# Fitting a Helical Binder to a DUF4160 Protein

How does a protein grip a surface where charges, histidines and greasy side chains lie side by side? Covering a nonpolar patch usually pays, but every polar group taken out of water needs a new partner. Our target, a DUF4160 domain-containing protein from Pseudomonadota, poses this problem across a site made mostly of strands and loops.

Target sequence: MLEPLEPKAGQPIPVGEDQSVDAAPFRVVMPTISMFYGIIVALMYEDNDRHHLPHFHVRYQDFKASIAIEDGRVLAGKFPPKQLKLVQAWVELHREDLFADWTLALNGEEPFRIAPLQ

We start from this 82-residue minibinder: NKMTKEELIEELKDLEQTLKDAIKSLAELKKEVDKAEEEIKKGEEGAERRYVYYKGEYLFTQEIYESNAKIYNRDLAEYKAQ

This is the structural model for those sequences.
């Protein structure tokens, strides 16, 4: 992949034309824990030697973001406002399950699937 | 419907900040990935799990950067067309 470039106002940013991929010594796994309204929710296995903010990853079309479990705020990336509201409502309903999944990931265990937003 | 020129300016500013934050995160995550790689060479306990975590976050953050850069370019082209 191209090294990321800082944006400059009014100038296009090169994407996707020249890519290089470094060989990875270990497979990275990010299990899907829920899916609703075109939103894919995944949770990364956690490093139990460090204190990281509990979070999960969301994807919708070209949008990707990291979301805090505690309050549903966007930690990184951008998500369309409607879909973000859906994710945040889902977090309110399932916060305890999300923390349970985070705890499983801390222990290297597979997180369980959580009911989609209905 | 299409965003106004004023709305596009605000969106572009927000995207610029998101891209800057992603670049900072990528640099920090790269340092952690490199550290974990050295720890693996030394045989340190838990180094593989640290590598998997930081590499995973690094790759996802690259996806964030690339997706927001594409959106930035689309919005910039629309802004210039108005």
């Amino acid at each position: 992949m191209l090294e990321p470039l800082e944006p400059k106002a009014g100038q296009p940013i090169p994407v996707g034309e020249d890519q290089s991929v470094d060989a990875a010594p270990f497979r990275v796994v990010m299990p899907t824990i829920s899916m609703f309204y075109g939103i894919i929710v995944a949770l990364m296995y956690e490093d139990n030697d460090r204190h990281h903010l509990p979070h999960f990853h969301v994807r919708y079309q070209d949008f990707k973001a990291s979301i805090a479990i505690e309050d549903g705020r966007v930690l990184a990336g951008k998500f369309p406002p409607k879909q973000l509201k859906l994710v945040q409502a889902w977090v309110e309903l399932h916060r305890e399950d999300l923390f349970a999944d985070w705890t499983l990931a801390l222990n290297g265990e597979e997180p369980f699937r959580i009911a989609p937003l209905q | 419907n299409k965003m106004t020129k004023e709305e596009l300016i605000e969106e572009l500013k927000d995207l610029e900040q998101t891209l800057k934050d992603a670049i900072k995160s990528l640099a920090e995550l790269k340092k952690e990935v490199d550290k974990a790689e050295e720890e693996i060479k030394k045989g340190e306990e838990g180094a593989e799990r640290r590598y998997v975590y930081y590499k995973g976050e690094y790759l996802f953050t690259q996806e964030i950067y690339e997706s927001n850069a594409k959106i930035y370019n689309r919005d910039l082209a629309e802004y210039k067309a108005q």

Every structure and binding effect here comes from computation, and none is an experimental measurement. Each candidate is built on the baseline, the best design so far, and compared with it. Swaps are always in the binder.

## The rim of the site

I40, in the binder's first helix, rests against target F26. Is binding gained or reduced with I to W at position 40?

Prediction: Reduced, so the baseline stays. The candidate has no reliable modelled placement. Perhaps the indole is too bulky for the space that isoleucine fills.

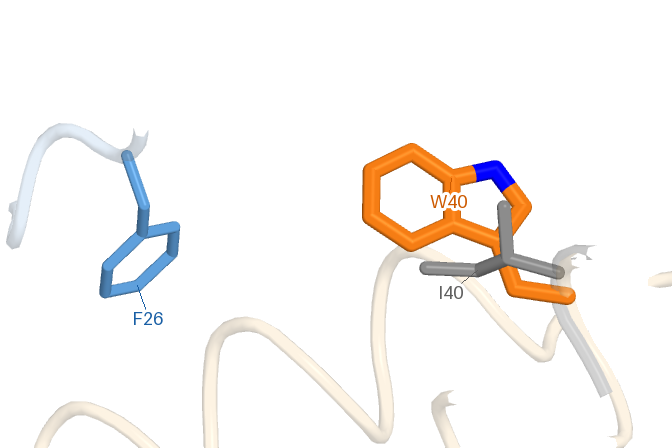
I to W at position 40 beside target F26, with the old side chain gray, the new one orange and the target's residues blue. Throughout, dashed lines are the polar contacts of just the one model drawn; a bond that most other predictions lack is treated as absent in the text.

In the second helix, Q62 has no lasting target contact, while Y65 hydrogen-bonds to the backbone of target L5. Do Q to T at position 62 and Y to F at position 65 make a tighter or a looser binder?

Prediction: Much looser, with no dependable bound structure. Phenylalanine lacks tyrosine's hydrogen-bonding hydroxyl, and threonine suits helices poorly. Either could be responsible.

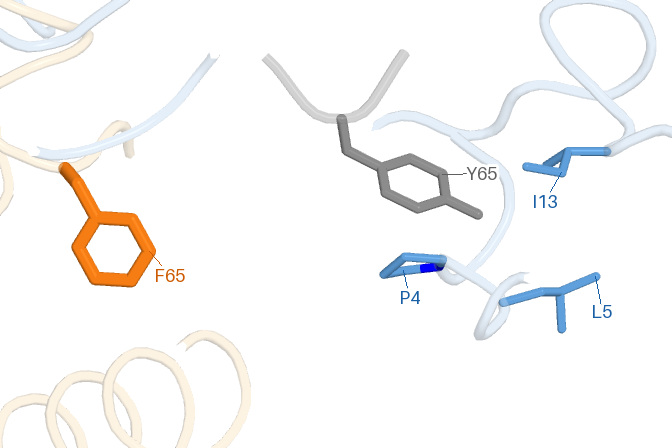
Y to F at position 65, overlaid on the earlier pose, with target P4, L5 and I13.

N68, in the second helix, grazes target G77 and K78. Can you say what N to L at position 68 does to the interaction?

Prediction: It tightens it, and this candidate becomes the baseline. L68 still only brushes that pair. Elsewhere, binder Y51 gains contact with target A24, and binder I23 leaves target E6. These contacts explain little, though leucine's stronger preference for helices may help.

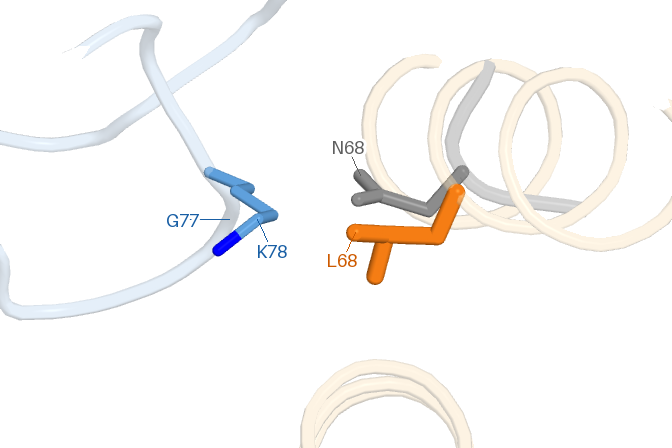
N to L at position 68, with target G77 and K78.

## The strand surface and its surroundings

F60, midway along the second helix, nestles among target M30, H57, R59, K64 and A65. Where does F to Y at position 60 land relative to the baseline?

Prediction: Far below it, with no convincing placement. The added hydroxyl may be buried where it finds no suitable partner.

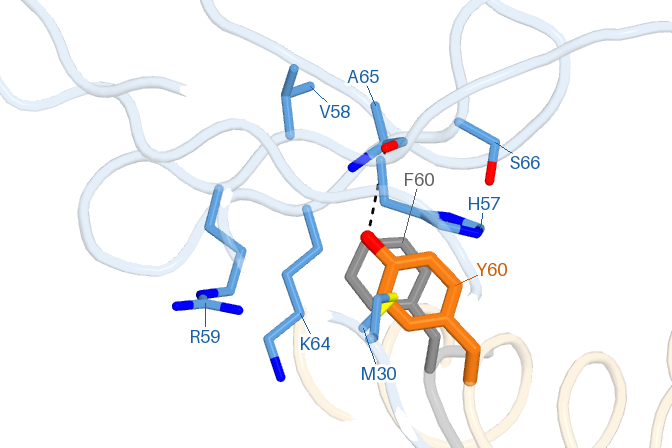
F to Y at position 60, among target M30, H57, R59, K64 and S66.

I9, early in the first helix, lightly meets target L5. May I ask whether I to L at position 9 is good or bad news for binding?

Prediction: Bad news. L9 settles against target L2, but binder R74 loses its salt bridge to target D62, and binder L76 leaves target G10. The local gain apparently fails to repay the distant losses.

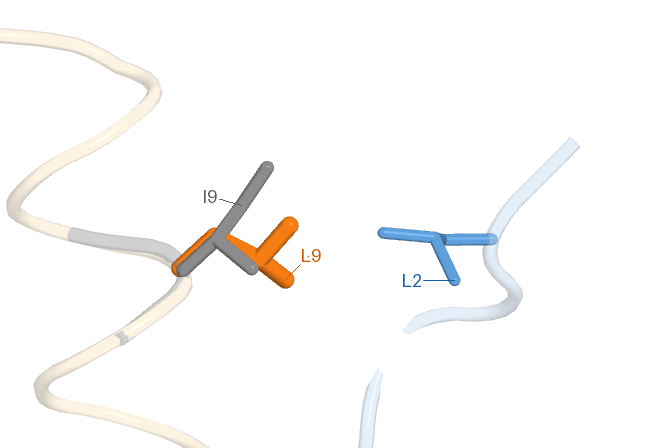
I to L at position 9 near target L2, with the old binder overlaid on the new pose.

E57, in the second helix, hydrogen-bonds to target H55 and H57. Is binding gained or reduced with E to D at position 57?

Prediction: Greatly reduced, and the bound arrangement is uncertain. Aspartate keeps the charge but is one carbon shorter, which suggests that reaching the histidines matters.

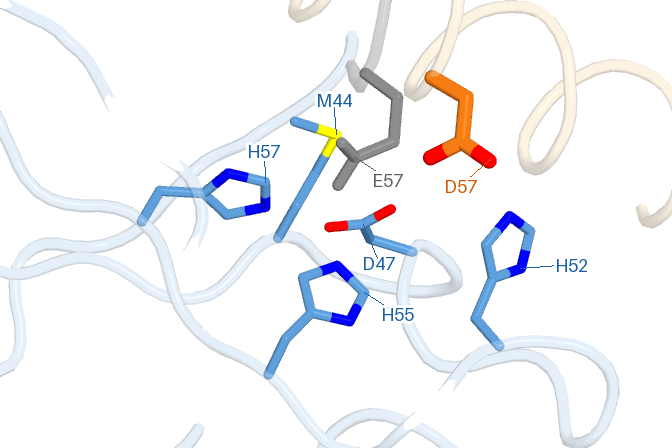
E to D at position 57, with target M44, D47, H52, H55 and H57.

On the same helix, Q62 now skims target Q19, and K70 lies against target V15. Do Q to S at position 62 and K to M at position 70 give a tighter or a looser binder?

Prediction: Far looser, without a trustworthy pose. Serine may weaken the helix, and methionine removes a charge, but we cannot separate their effects.

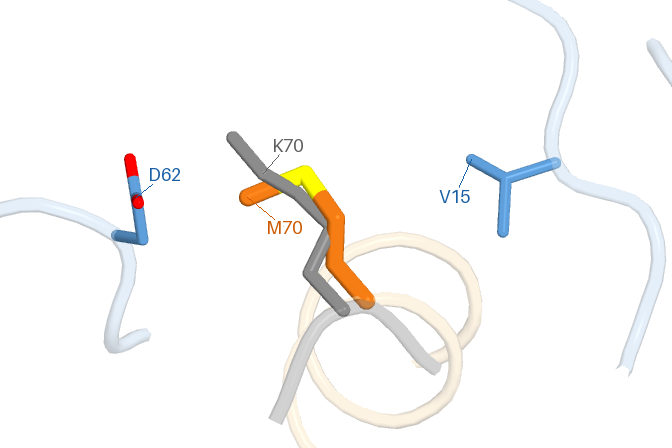
K to M at position 70, with target V15 and D62.

Binder L59 just reaches target V21, while its neighbour F60 occupies the patch around target M30 and H57. What do L to A at position 59 and F to M at position 60 do to the interaction?

Prediction: They loosen it sharply, leaving no clear placement. Both swaps trim nonpolar surface and one removes a flat ring, so lost packing is a plausible cause.

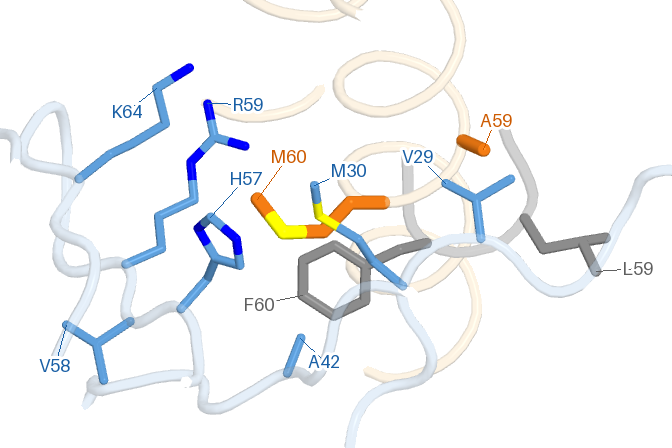
F to M at position 60 and L to A at position 59, with target V29, M30, H57, R59 and K64.

## The target's loops

E48, early in the second helix, leans on target F26. Where does E to M at position 48 land relative to the baseline?

Prediction: Below it. M48 still touches target F26, but binder I40 no longer does. Methionine may displace an existing partner of that ring.

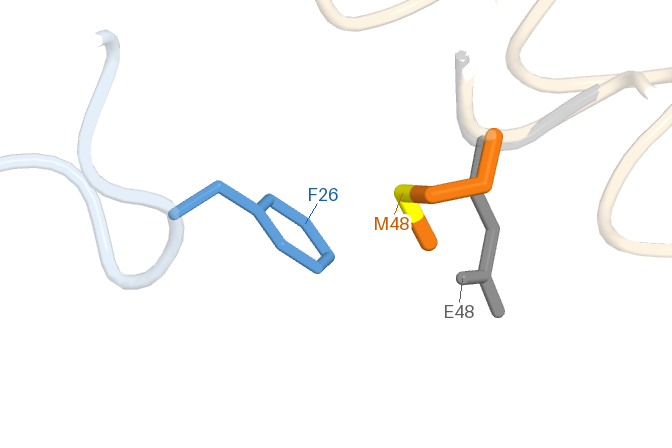
E to M at position 48, beside target F26.

In the second helix, V52 makes glancing contact with target F26, R27, V28 and M44, and K70 rests on target V15. Are V to Q at position 52 and K to V at position 70 good or bad news?

Prediction: Very bad news, and no reliable complex emerges. A polar amide may sit poorly among mostly greasy neighbours, or valine at 70 may strain the helix.

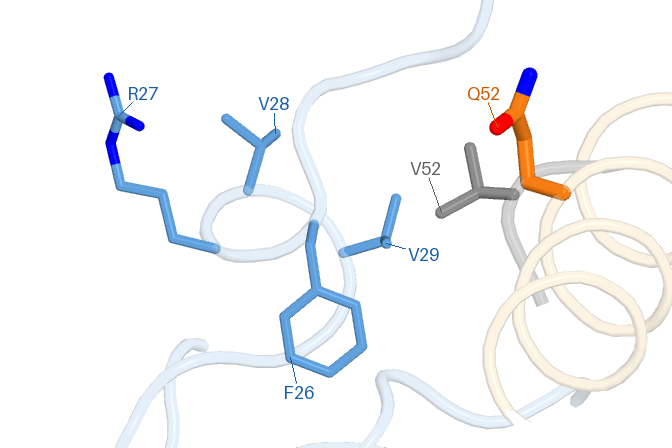
V to Q at position 52, with target F26, R27, V28 and V29.

R49, also in the second helix, hydrogen-bonds to the backbones of target E46 and L106 and lies against target N107. Is binding gained or reduced with R to S at position 49?

Prediction: Heavily reduced, with the pose unresolved. Arginine can donate hydrogen bonds to separate backbone carbonyls, and serine is probably too short to span them.

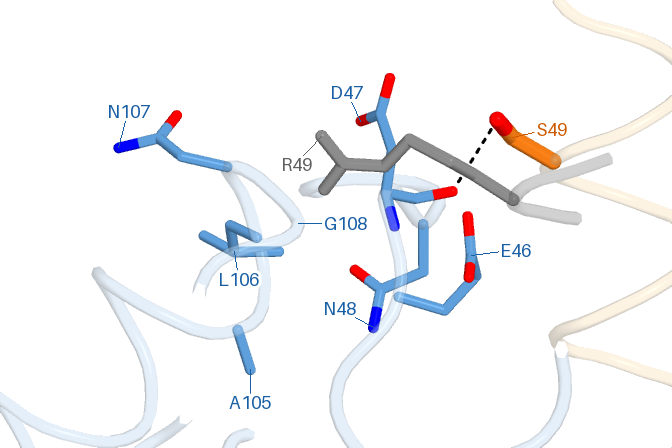
R to S at position 49, with target E46, D47, L106 and N107.

Farther along that helix, E66 brushes target V15, which binder K70 touches more fully. Do E to D at position 66 and K to L at position 70 make a tighter or a looser binder?

Prediction: Much looser. D66 grazes target G16, and L70 moves against target D62, where a greasy group offers an acid little. All three candidates replacing K70 fare badly, but each carries a second swap, so the lysine's importance remains an inference.

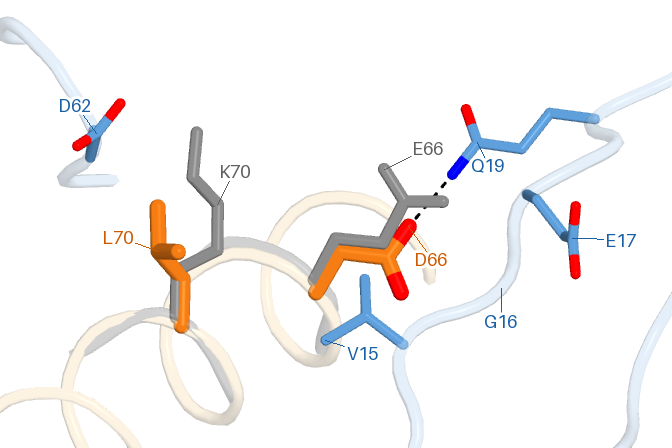
E to D at position 66 and K to L at position 70, with target V15, G16 and D62.

## Around the target's histidines and K64

Return to binder E57 and its hydrogen bonds with target H55 and H57. Can you say what E to Q at position 57 does to the interaction?

Prediction: It loosens it greatly, and no dependable placement remains. Glutamine keeps the length but drops the charge. Together with the aspartate result, this suggests that the site needs both.

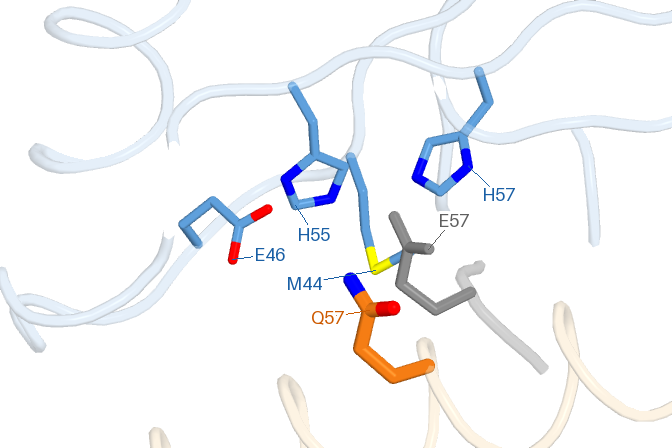
E to Q at position 57, with target M44, E46, H55 and H57.

Binder F60 sits among target M30, H57, R59, K64 and A65, while K80, near the binder's end, hydrogen-bonds to the backbone of target G10. Where does a candidate with F to W at position 60 and K to Q at position 80 land?

Prediction: Above the baseline, and both swaps carry forward. W60 keeps those neighbours and adds a hydrogen bond to target S66, while Q80 only skims target G10. The first helix gains contacts with target E6 and P7. Binder R49 loses its bond to target E46, binder E63 its salt bridge to target R59, and binder I64 its contact with target G77. The indole, a broad ring with its own donor, is a tempting explanation, but neither swap is tested alone.

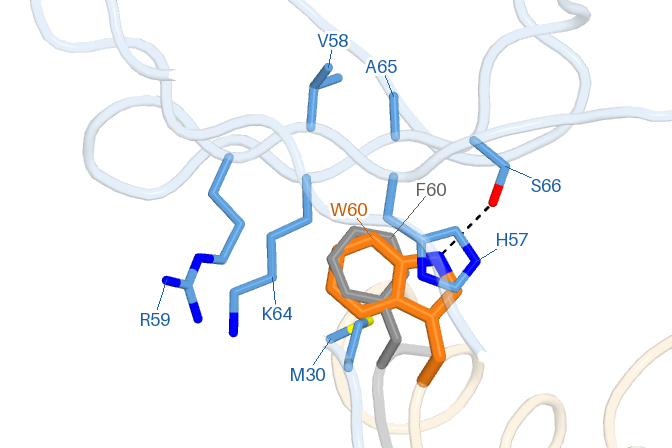
F to W at position 60, among target M30, H57, R59, K64 and S66.

E63, a helical turn beyond binder W60, lies along target K64 and forms a salt bridge with it. May I ask whether E to Q at position 63 is good or bad news?

Prediction: Very bad news. Q63 hydrogen-bonds to target K64 and the backbone of target Q19, and touches target V21 and K64. Meanwhile, binder E66 approaches the like-charged target D18, and binder N73 leaves target I13. Neutral hydrogen bonds seem a poor substitute for the charge pair.

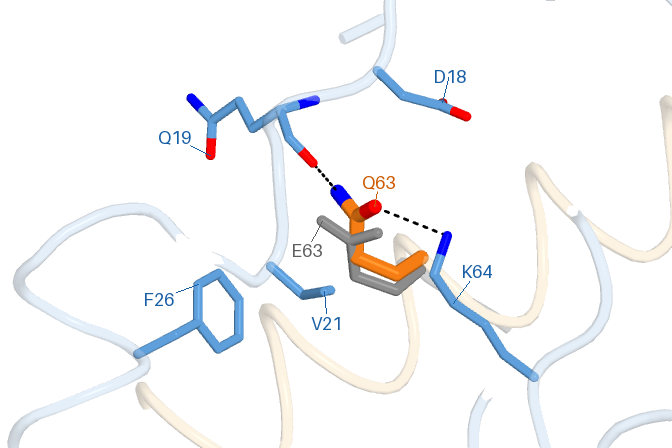
E to Q at position 63, with target D18, Q19, V21 and K64.

Along the second helix, E63 pairs with target K64, and R74 with target D62. Is binding gained or reduced with E to K at position 63 and R to E at position 74?

Prediction: Sharply reduced, with no credible pose. Each reversal probably turns attraction into repulsion, though their shares of the loss are unknown.

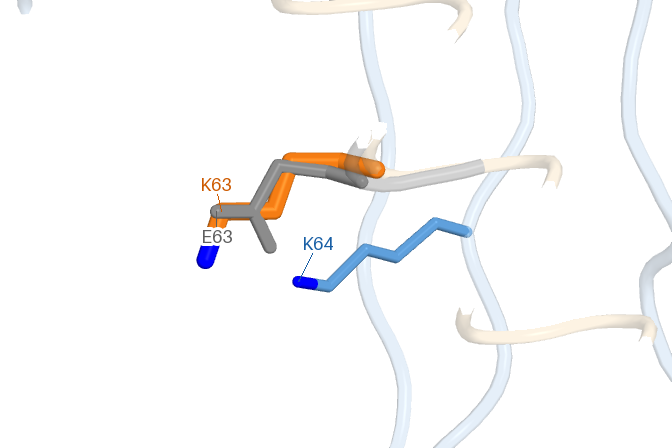
E to K at position 63, overlaid on the earlier pose, with target K64.

In this baseline, binder E57 hydrogen-bonds only to target H55. Does E to D at position 57 now give a tighter or a looser binder?

Prediction: Far looser again, with an uncertain placement. The longer acid appears necessary in this setting too.

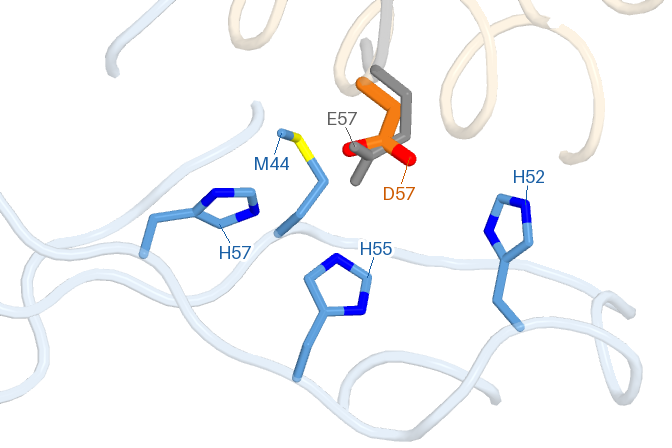
E to D at position 57, with target M44, H52, H55 and H57.

## The target's N-terminal stretch and F26

L19, in the first helix, rests against target P7 and I13. What does L to Y at position 19 do to the interaction?

Prediction: It tightens it, and the swap joins the baseline. Y19 itself holds no lasting target contact. Binder R49 regains the backbone of target E46, and binder E63 its salt bridge to target R59, while binder E16 and Q62 leave target P7 and M1, respectively. The benefit may be indirect, through a shift in how the binder sits.

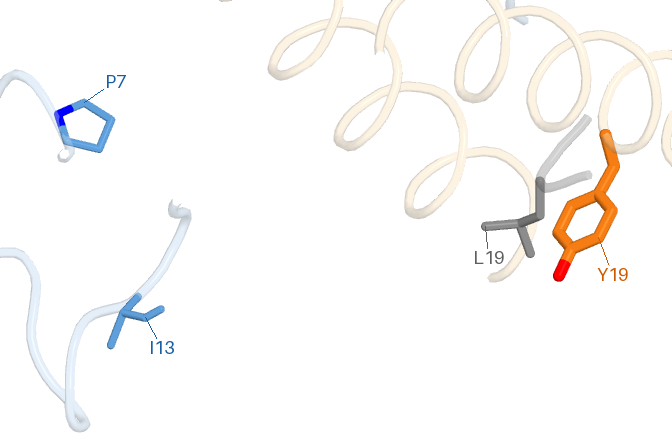
L to Y at position 19, with target P7 and I13.

Y51, in the second helix, lies against target F26. Where does Y to F at position 51 land relative to the baseline?

Prediction: About on par, so the baseline keeps tyrosine. F51 still meets target F26, while binder I23 gains target P4 and binder K55 loses target V28. The ring appears to do the work without needing the hydroxyl.

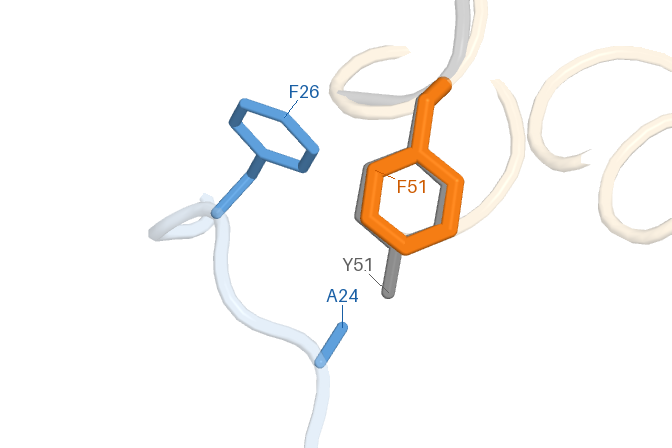
Y to F at position 51 near target A24 and F26, with the old binder overlaid on the new pose.

## The whole interface

The best design carries L to Y at position 19, F to W at position 60, N to L at position 68 and K to Q at position 80. It is predicted to bind far better than the starting design, and its interface is modelled with confidence.

Final sequence: NKMTKEELIEELKDLEQTYKDAIKSLAELKKEVDKAEEEIKKGEEGAERRYVYYKGEYLWTQEIYESLAKIYNRDLAEYQAQ

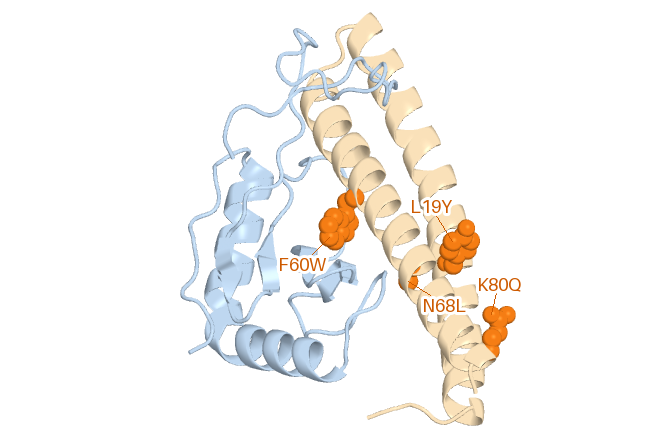
The final complex, with the target pale blue, the binder pale orange and the side chains that differ from the start as orange spheres.

So what does this target want? The predictions favor an interface carried mainly by the binder's second helix. Position 60 suits phenylalanine or tryptophan against the strands, with tryptophan also reaching target S66. Full-length, charged side chains are favored around it: glutamate at 57 for the target's histidines, glutamate at 63 for target R59 and K64, and arginine at 49 for the target's backbone. Arginine at 74 complements target D62, although no swap isolates its contribution.

At the rim, the predictions favor keeping binder I40 and E48 around target F26, along with tyrosine or phenylalanine at 51. Leucine at 68 and tyrosine at 19 help despite little or no direct contact. They argue against shortening the side chains at 49 or 57, neutralizing the acids at 57 or 63, placing tyrosine at 60, and assuming that a bigger or greasier residue beside target F26 will grip it better.